The target is a bacterial polymerase beta nucleotidyltransferase domain-containing protein.

Target sequence: MKGSQAKILEKSRPQTSVLDYSREELVALLREKLAAHPDVVQAFLHGSVAGGRAGAWSDLDLIIVARTAEPFIERARAFFNILEIGIPADILVYTPDEFAAMRALTTGFWKGFRENHIQLV

Starting antibody Fv, with the heavy chain (HC) and light chain (LC) each numbered sequentially: VH: EVQLVESGGGVVQPGGSLRLSCVASGFTISDSIINWVRQAPGKGLEWVAFVYIRWDYKYYAESVRGRFTISRDDSKNTVFLQMDSLRPEDTAIYYCAKDELPISDGLPRLTLAHWGQGTLVTVSS VL: QSALTQPASVSGSPGQSITISCTGTSSDIGRYYSISWYRQHPGEAPKAIIFDVSKRPSGISNRFSGSKFGNTASLTISGLQAEDEADYYCAAAKTNTRTLFGGGTKVTVL

The predicted pose of the binder on its target:
């Protein structure tokens, strides 16, 4: 091995990747983690993984709809058990009323969400 | 007023280690998102890592993952960047920066609103 | 190897308007990311001047404006002044993922 230059590890992939799973396996893992949260009404995988454009370094992009009294910025913490999968995740949590309003927006993010997502819950 | 002050930079040989400090004032780091951003001499900005301090959630750039580690001391209002297995390409001014999370269209809009003045790390033989 | 492409330099005369482009190399940048802009004078730390495509932090002159069309964001500096001579960086971020910086644009005031 080349001394301090561990180029093989740096070039190939992360230790755990979305590409280590079939779509069905990844959905099942995510559903298992979400099952610990009875407050969840809906949940979605979106972004490049949902669109079939994932690379080795892709994050999990998640929208969770849950009944919560927490301020928006605090909500994702409750769902950090999802990170036990070993893949970084971008987690947004909305109440049902907030989600109904947000999904109707015509901005690029919400347009992209409407065009391509996988419902998990 | 929000201020961030980096320290701990210096000259090290390849394979060496340094620990950078980012001391905050004017806000409590425990409720903050703190980023490390670096800039090689004469080059552009490169994001390195962040921590959501309240949740101890850390995320690192691919180029440093496994070599750099964020830690903190809440009693000193300080974030640390432990840099191990340093390489010549890690030579840079290292800034810490505080995120602001204004919400627009139901999305947090990350902005590196407050920056320290940086600390120089030189990795050379 | 930046995910965001900026021109290396832009120049203008005092009083003119200039525009700096920032184009994502992936279509996901225009769809899923928030865009911000940072100014850096020589020897100084960067300073945020635009966030969320077009919004200005408190204390930033309305001579700075931002926009986005498709996968390209733009920073416009109107009424160009000598102190606008600096390096300018666009950045893209999702919510709690990494920030991606452009390569920077050197603005020269003639």
């Amino acid at each position: 091995m080349k001394g301090s230059q561990a180029k093989i590890l740096e070039k190939s992939r992360p230790q755990t990747s979305v590409l280590d799973y079939s779509r069905e396996e990844l959905v099942a893992l995510l559903r298992e983690k979400l099952a610990a949260h009875p407050d969840v009404v809906q949940a979605f995988l979106h972004g490049s993984v949902a669109g079939g454009r994932a690379g080795a370094w892709s994050d999990l992009d998640l929208i969770i709809v849950a009944r919560t009294a927490e301020p928006f910025i605090e909500r994702a913490r409750a769902f950090f058990n999802i990170l036990e999968i070993g893949i970084p995740a971008d987690i947004l949590v909305y109440t049902p009323d907030e989600f109904a309003a947000m999904r109707a927006l015509t901005t690029g993010f919400w347009k992209g969400f409407r065009e391509n997502h996988i419902q998990l819950v | 007023e929000v201020q961030l002050v980096e320290s701990g930079g210096g000259v090290v040989q390849p394979g060496g280690s340094l620990r950078l400090s980012c001391v905050a004032s004017g806000f409590t780091i425990s409720d903050s998102i703190i980023n490390w951003v670096r800039q090689a001499p004469g080059k552009g900005l490169e994001w390195v890592a962040f921590v959501y301090i309240r949740w101890d959630y850390k995320y690192y750039a691919e180029s440093v993952r496994g070599r750099f580690t964020i830690s903190r001391d809440d009693s000193k209002n300080t974030v640390f960047l432990q840099m191990d297995s340093l390489r010549p390409e890690d030579t840079a001014i290292y800034y810490c920066a505080k995120d602001e999370l204004p919400i627009s269209d139901g999305l947090p809009r990350l902005t590196l609103a407050h920056w320290g003045q940086g600390t120089l790390v030189t990795v050379s033989s | 190897q930046s995910a965001l492409t900026q021109p290396a330099s832009v120049s203008g005369s005092p009083g003119q308007s200039i525009t700096i482009s920032c184009t994502g190399t992936s279509s996901d940048i225009g769809r899923y990311y928030s865009i911000s802009w940072y100014r850096q004078h020589p020897g100084e730390a960067p300073k945020a001047i635009i966030f969320d495509v077009s919004k200005r932090p408190s204390g930033i002159s309305n001579r700075f404006s931002g926009s986005k069309f498709g996968n390209t964001a733009s920073l416009t500096i109107s009424g160009l002044q000598a102190e606008d001579e600096a390096d300018y960086y666009c950045a893209a971020a999702k919510t709690n993922t990494r920030t991606l910086f452009g390569g920077g644009t050197k603005v020269t005031v003639l």

Every structure and every verdict on binding here comes from computation, not from experiment.

HC P108->F, in CDR-H3, is predicted to be damaging. The proline rests against target F72 and L92, and the phenylalanine variant cannot be placed on the target with confidence. Proline is compact and restricts the backbone, so a large aromatic ring may upset both the local fit and the shape of the loop. The starting design remains the incumbent.

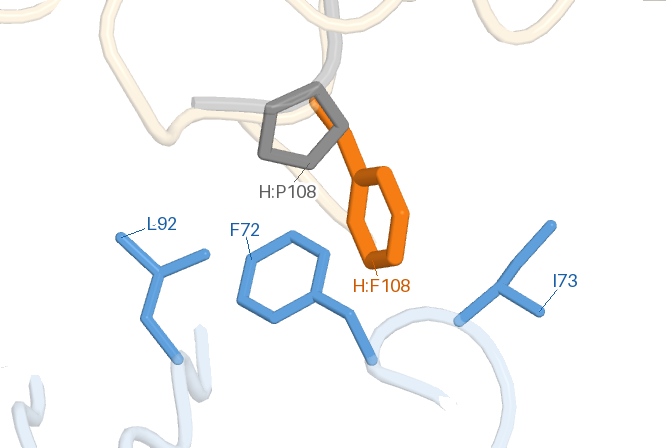
HC P108->F near target F72, I73 and L92, with the old side chain gray, the new one orange and target residues blue. The close-ups each come from a single predicted structure, whose polar contacts are dashed; only those that persist from model to model count as bonds in the text.

The pair HC L101->W and HC D105->F, both in CDR-H3, is also predicted to be damaging and is dropped. In the incumbent, L101 packs against target I73, while D105 lies against target L105 and makes a backbone hydrogen bond to target W110. No reliable pose emerges for the variant. The added bulk may crowd the loop, though neither substitution can be singled out.

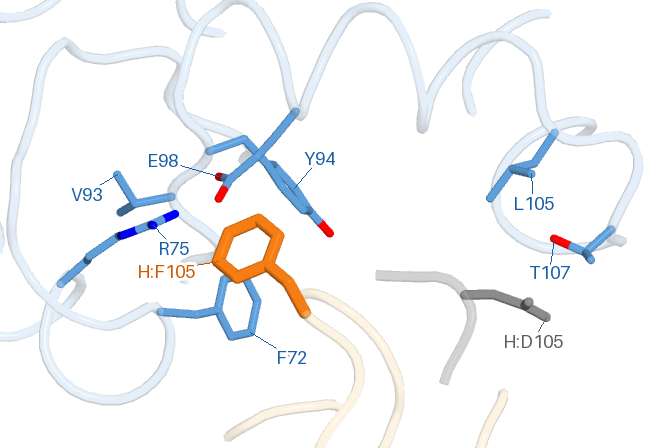
HC D105->F near target F72, Y94 and L105, with the variant laid onto the incumbent's pose.

Combining HC G106->T with HC L107->I gives a variant that is predicted to be damaging, so the incumbent stands. These CDR-H3 neighbors normally supply a backbone hydrogen bond from G106 to target Y94 and packing from L107 against target F109. The variant's placement is uncertain. Both new residues branch at the beta carbon, which could strain this stretch of backbone.

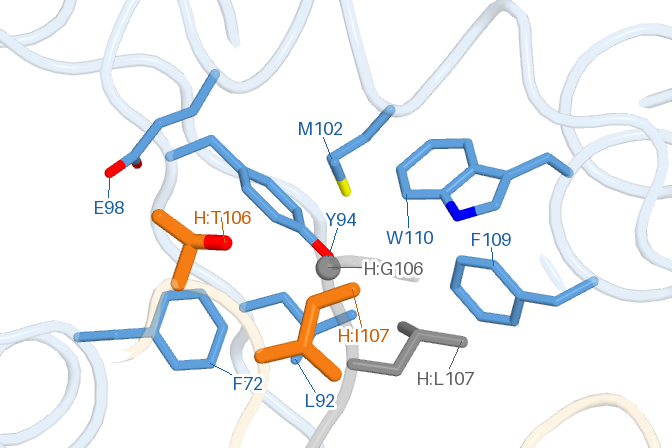
HC G106->T and HC L107->I near target L92, Y94, M102 and F109.

HC Y59->G in CDR-H2, together with HC L107->R, is predicted to be damaging and is not kept. Y59 hydrogen-bonds to target D59 and packs against target P88, and glycine has no side chain for either job. Arginine, meanwhile, brings a charge to the position facing target F109. Either change could explain why the complex is no longer modelled convincingly.

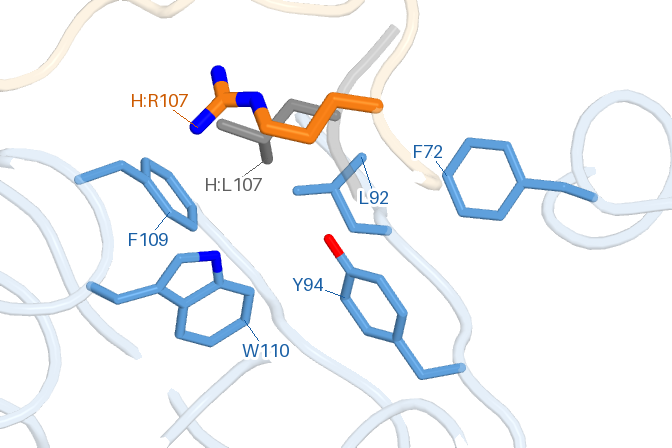
HC L107->R near target F72, L92, F109 and W110.

With HC I103->F and HC G106->A, the predicted effect is again damaging, and the incumbent is unchanged. I103 sits against target F72, close along CDR-H3 to the glycine that bonds to target Y94. Both substitutions add volume, perhaps more than the site allows, but there is no dependable pose in which to check for a clash.

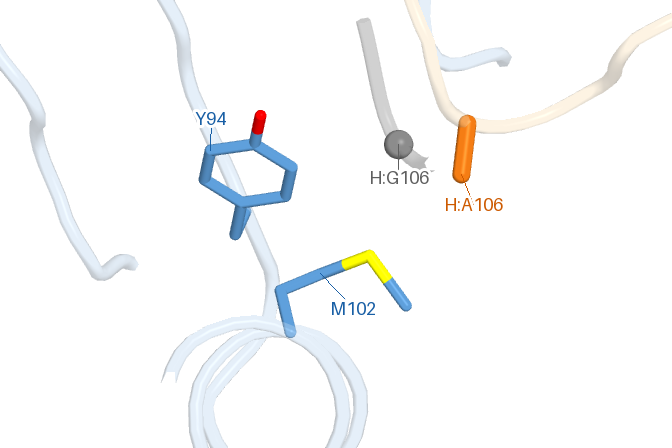
HC G106->A near target Y94 and M102, with the variant laid onto the incumbent's pose.

HC Y57->E in CDR-H2 and LC R98->S in CDR-L3 are jointly predicted to be damaging, and both are discarded. Y57 packs against target L83, a nonpolar helix residue that is a poor partner for a carboxylate. R98 has no persistent target contact, although it could support its own loop. The variant's binding mode is unresolved, and the two effects cannot be separated.

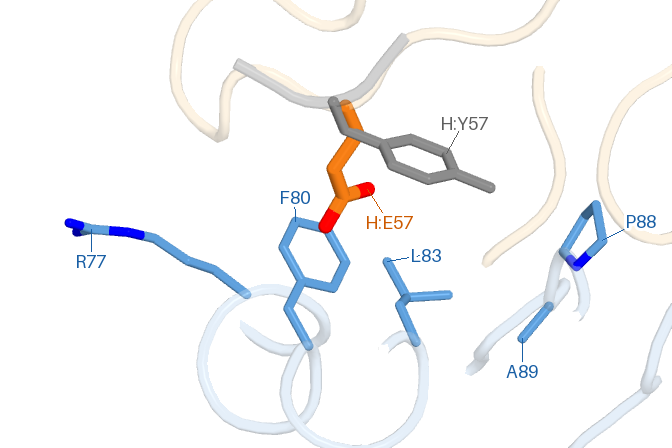
HC Y57->E near target R77, F80 and L83, with the variant laid onto the incumbent's pose.

LC R31->Y, in CDR-L1, is predicted to be advantageous. The arginine only grazes target G108, F109 and G112, whereas the tyrosine packs against target G47 and S48 and hydrogen-bonds to target R53. A neutral ring with a hydroxyl plausibly suits this patch better than another positive charge near R53. Elsewhere, LC N96 gains a hydrogen bond to the backbone of target I91, while HC E62 loses its hydrogen bond to target W57 and HC R65 its packing there. This variant becomes the incumbent.

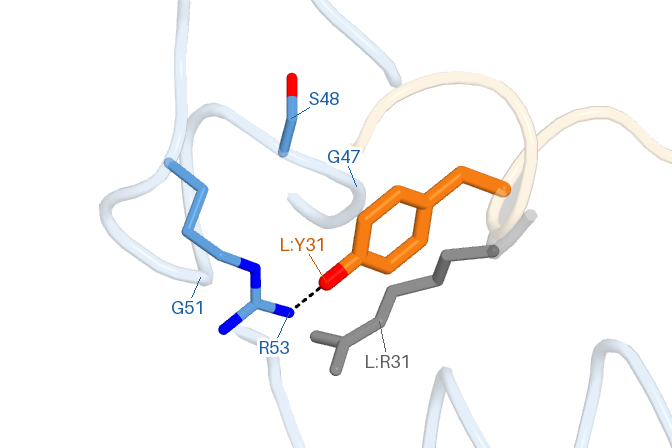
LC R31->Y near target G47, S48 and R53, with the old binder laid onto the new pose.

Lengthening a CDR-L3 amide through LC N96->Q is predicted to be advantageous. The asparagine packs against target D90, makes a backbone hydrogen bond with it, and bonds to the backbone of target I91. Glutamine gives up the D90 contacts in this model but keeps the I91 bond and reaches target F80. Its extra methylene may let it retain polar pairing while covering a nonpolar surface. The incumbent now carries LC Y31 and Q96.

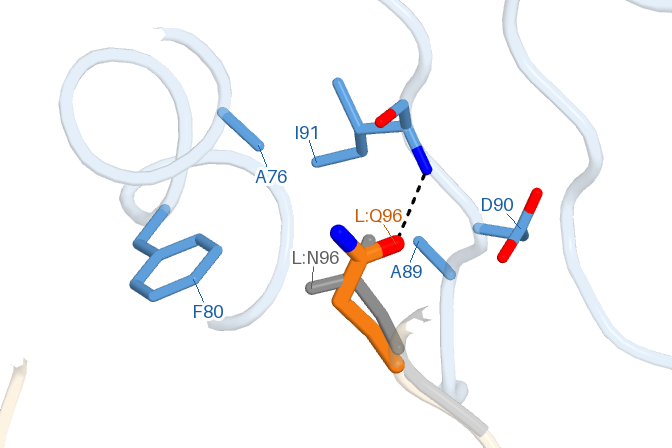
LC N96->Q near target F80, D90 and I91.

HC P108->F, tested on this incumbent, is predicted to be damaging here too. This time a pose is available: the phenylalanine keeps the contact with target F72 but touches target I73 in place of L92. Losing L92, or losing proline's hold on the backbone, apparently costs more than the new contact returns. The proline stays.

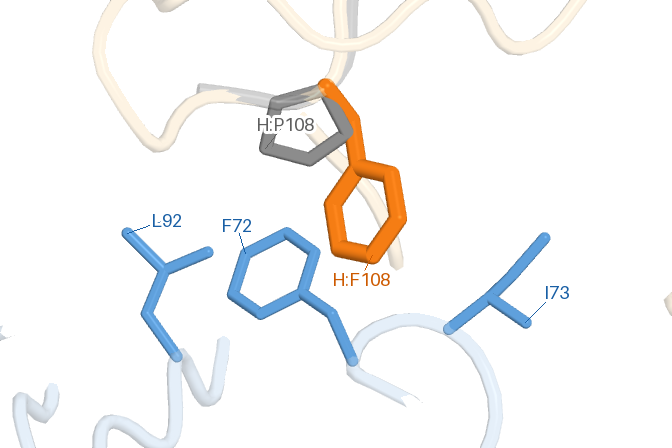
HC P108->F near target F72, I73 and L92.

For LC T95->G, in CDR-L3, the prediction is damaging. Threonine hydrogen-bonds to target D90 through both backbone and side chain, while glycine hardly reaches it. LC K94 also loses its salt bridge to target D59. Hydrogen bonds from HC Y59 to target D59 and from HC E62 to target W57 appear, as does packing of LC T97 on D90, but they do not compensate. T95 seems to anchor the loop to the target strand, and it is retained.

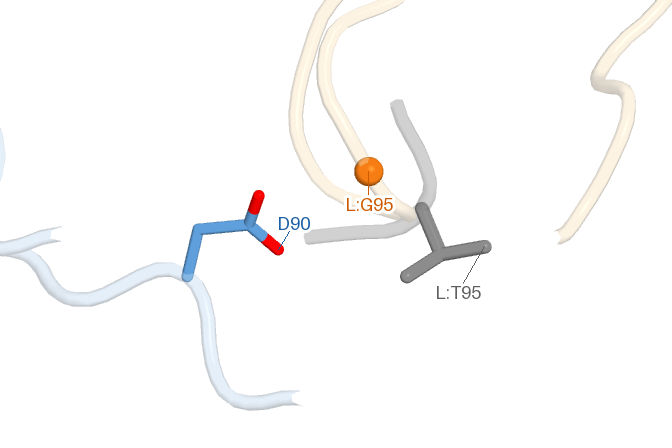
LC T95->G near target D90, with the old binder laid onto the new pose.

HC R54->T with HC G106->S is predicted to be severely damaging and is rejected. In CDR-H2, R54 packs against target E74 and forms a salt bridge with it, which a short, neutral threonine cannot reproduce. Serine adds a side chain where G106 bonds to target Y94. The variant has no trustworthy pose, and each substitution's share of the loss is unknown.

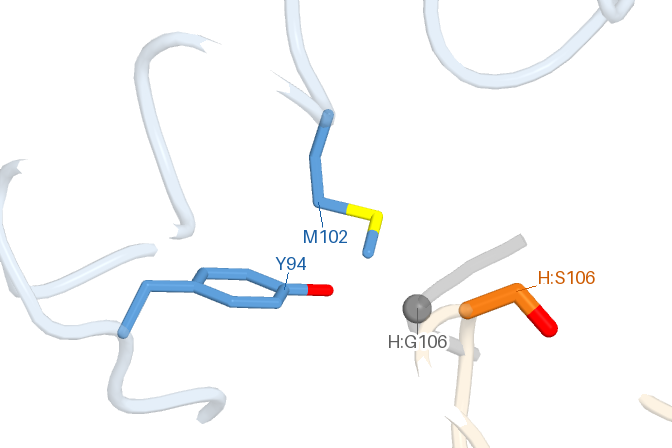
HC G106->S near target Y94 and M102.

On its own, HC G106->A is predicted to be severely damaging. Alanine could in principle make the same backbone hydrogen bond to target Y94, yet one added methyl leaves the complex without a credible pose. The position probably requires glycine's small size or a backbone conformation that other residues resist. That reading also fits the threonine, alanine and serine pairings above. G106 is kept.

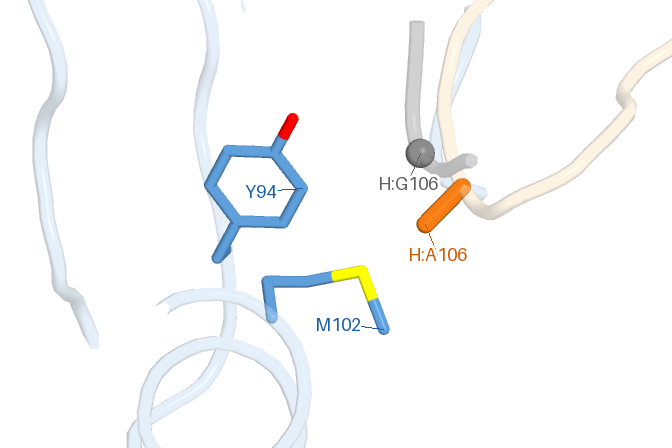
HC G106->A near target Y94 and M102.

The combination of HC L107->M and LC Y31->N is predicted to be damaging. Methionine preserves the packing against target F109 and adds target L92. Asparagine, however, merely brushes target S48, giving up tyrosine's packing and its hydrogen bond to target R53. LC T97 gains packing on target D90, but LC Y33 loses its hydrogen bond there, and HC D105 leaves target L105. The shorter reach at LC 31 is a plausible cause, though it is not tested alone. The incumbent holds.

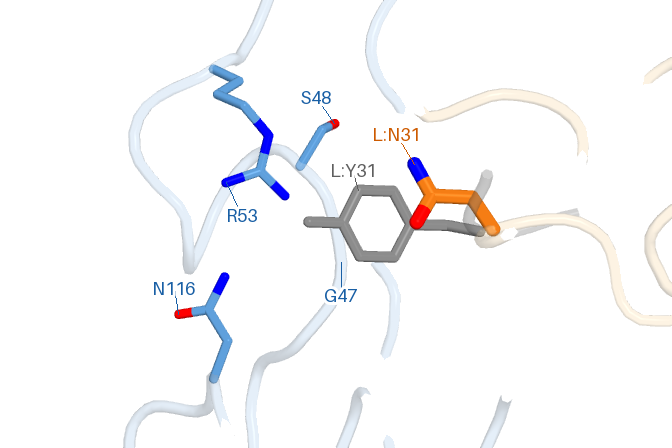
LC Y31->N near target G47, S48 and R53.

A severely damaging effect is predicted for HC I103->N. Isoleucine offers a hydrocarbon surface to the ring of target F72, and the asparagine variant fails to settle into a clear pose. Its polar amide is similar in size, so the loss suggests that this contact depends on nonpolar character. The isoleucine remains.

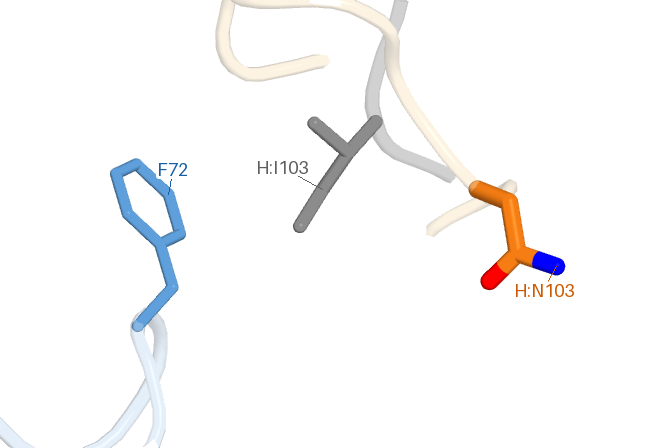
HC I103->N near target F72, with the variant laid onto the incumbent's pose.

LC S27->L and LC Y31->E, both in CDR-L1, are together predicted to be advantageous. S27 only skims target R53, and leucine makes no lasting contact. Glutamate keeps the packing on target G47, hydrogen-bonds to the backbone of target S48 and forms a salt bridge with R53, although it sits near the like charge of target D61. At target D90, LC Q96 gains packing and LC T97 a backbone hydrogen bond. Charge pairing with R53 is an appealing explanation, but the gain belongs to the pair. Both substitutions enter the incumbent.

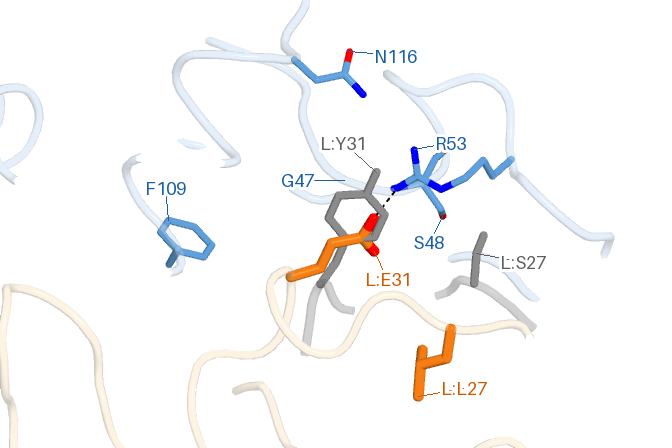
LC S27->L and LC Y31->E, with target G47, S48, R53 and F109 drawn.

In this background, LC T95->G is predicted to be severely damaging. Once more the backbone and side-chain hydrogen bonds to target D90 give way to a glancing contact. Glycine removes the hydroxyl and probably loosens the loop, though the contacts do not show why the penalty is larger this time. The incumbent is retained.

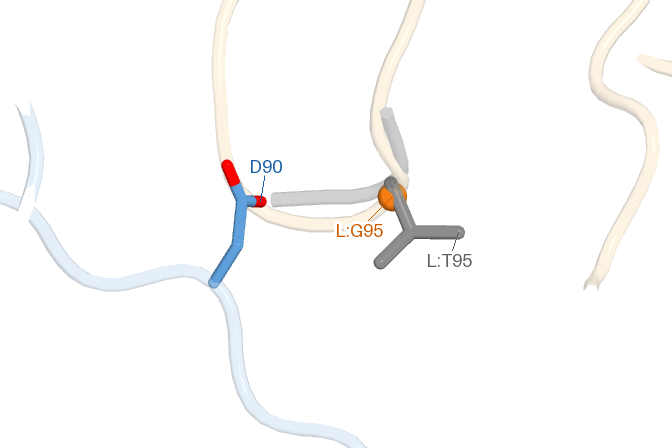
LC T95->G near target D90.

The best design overall carries LC S27->L, LC R31->E and LC N96->Q, with the HC unchanged. It is predicted to be far better than the start, and its modelled interface is moderately confident.

Final sequence: VH: EVQLVESGGGVVQPGGSLRLSCVASGFTISDSIINWVRQAPGKGLEWVAFVYIRWDYKYYAESVRGRFTISRDDSKNTVFLQMDSLRPEDTAIYYCAKDELPISDGLPRLTLAHWGQGTLVTVSS VL: QSALTQPASVSGSPGQSITISCTGTSLDIGEYYSISWYRQHPGEAPKAIIFDVSKRPSGISNRFSGSKFGNTASLTISGLQAEDEADYYCAAAKTQTRTLFGGGTKVTVL

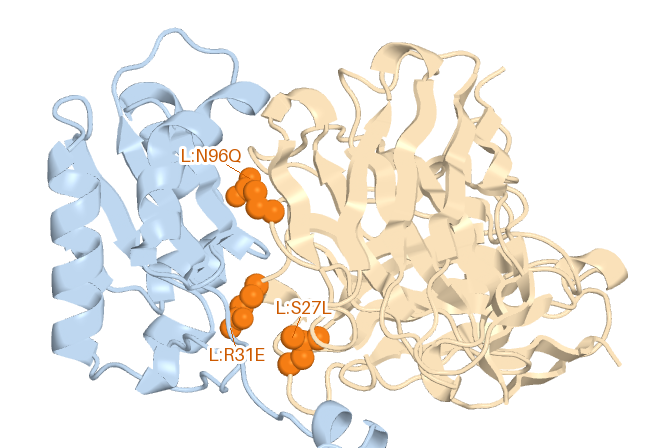
The whole final complex, with the target pale blue, the binder pale orange and side chains that differ from the start as orange spheres.

Against this target, the predictions favor a closely fitted CDR-H3 on the nonpolar surface formed by target F72, I73, L92 and F109. The clearest preferences are glycine at HC 106 beside target Y94, proline at HC 108 and a nonpolar side chain such as isoleucine at HC 103. HC L101, D105 and L107 complete that surface. In CDR-H2, HC R54 pairs with target E74, while the aromatic W55, Y57 and Y59 cover target R77, F80, L83 and P88. These supporting positions are either untested or changed only in pairs, so their individual requirements are less certain.

On the LC, the predictions favor polar partners for target D59, D61 and D90. K94 supplies positive charge, T95 hydrogen-bonds to D90 alongside Y33 and T97, and glutamine at 96 bonds to the backbone of target I91. LC 31 does best with a side chain that engages target G47, S48 and R53: tyrosine, or glutamate as tested with LC L27. The predictions argue against any side chain at HC 106, extra aromatic bulk in CDR-H3, a polar residue facing target F72 and glycine at LC 95.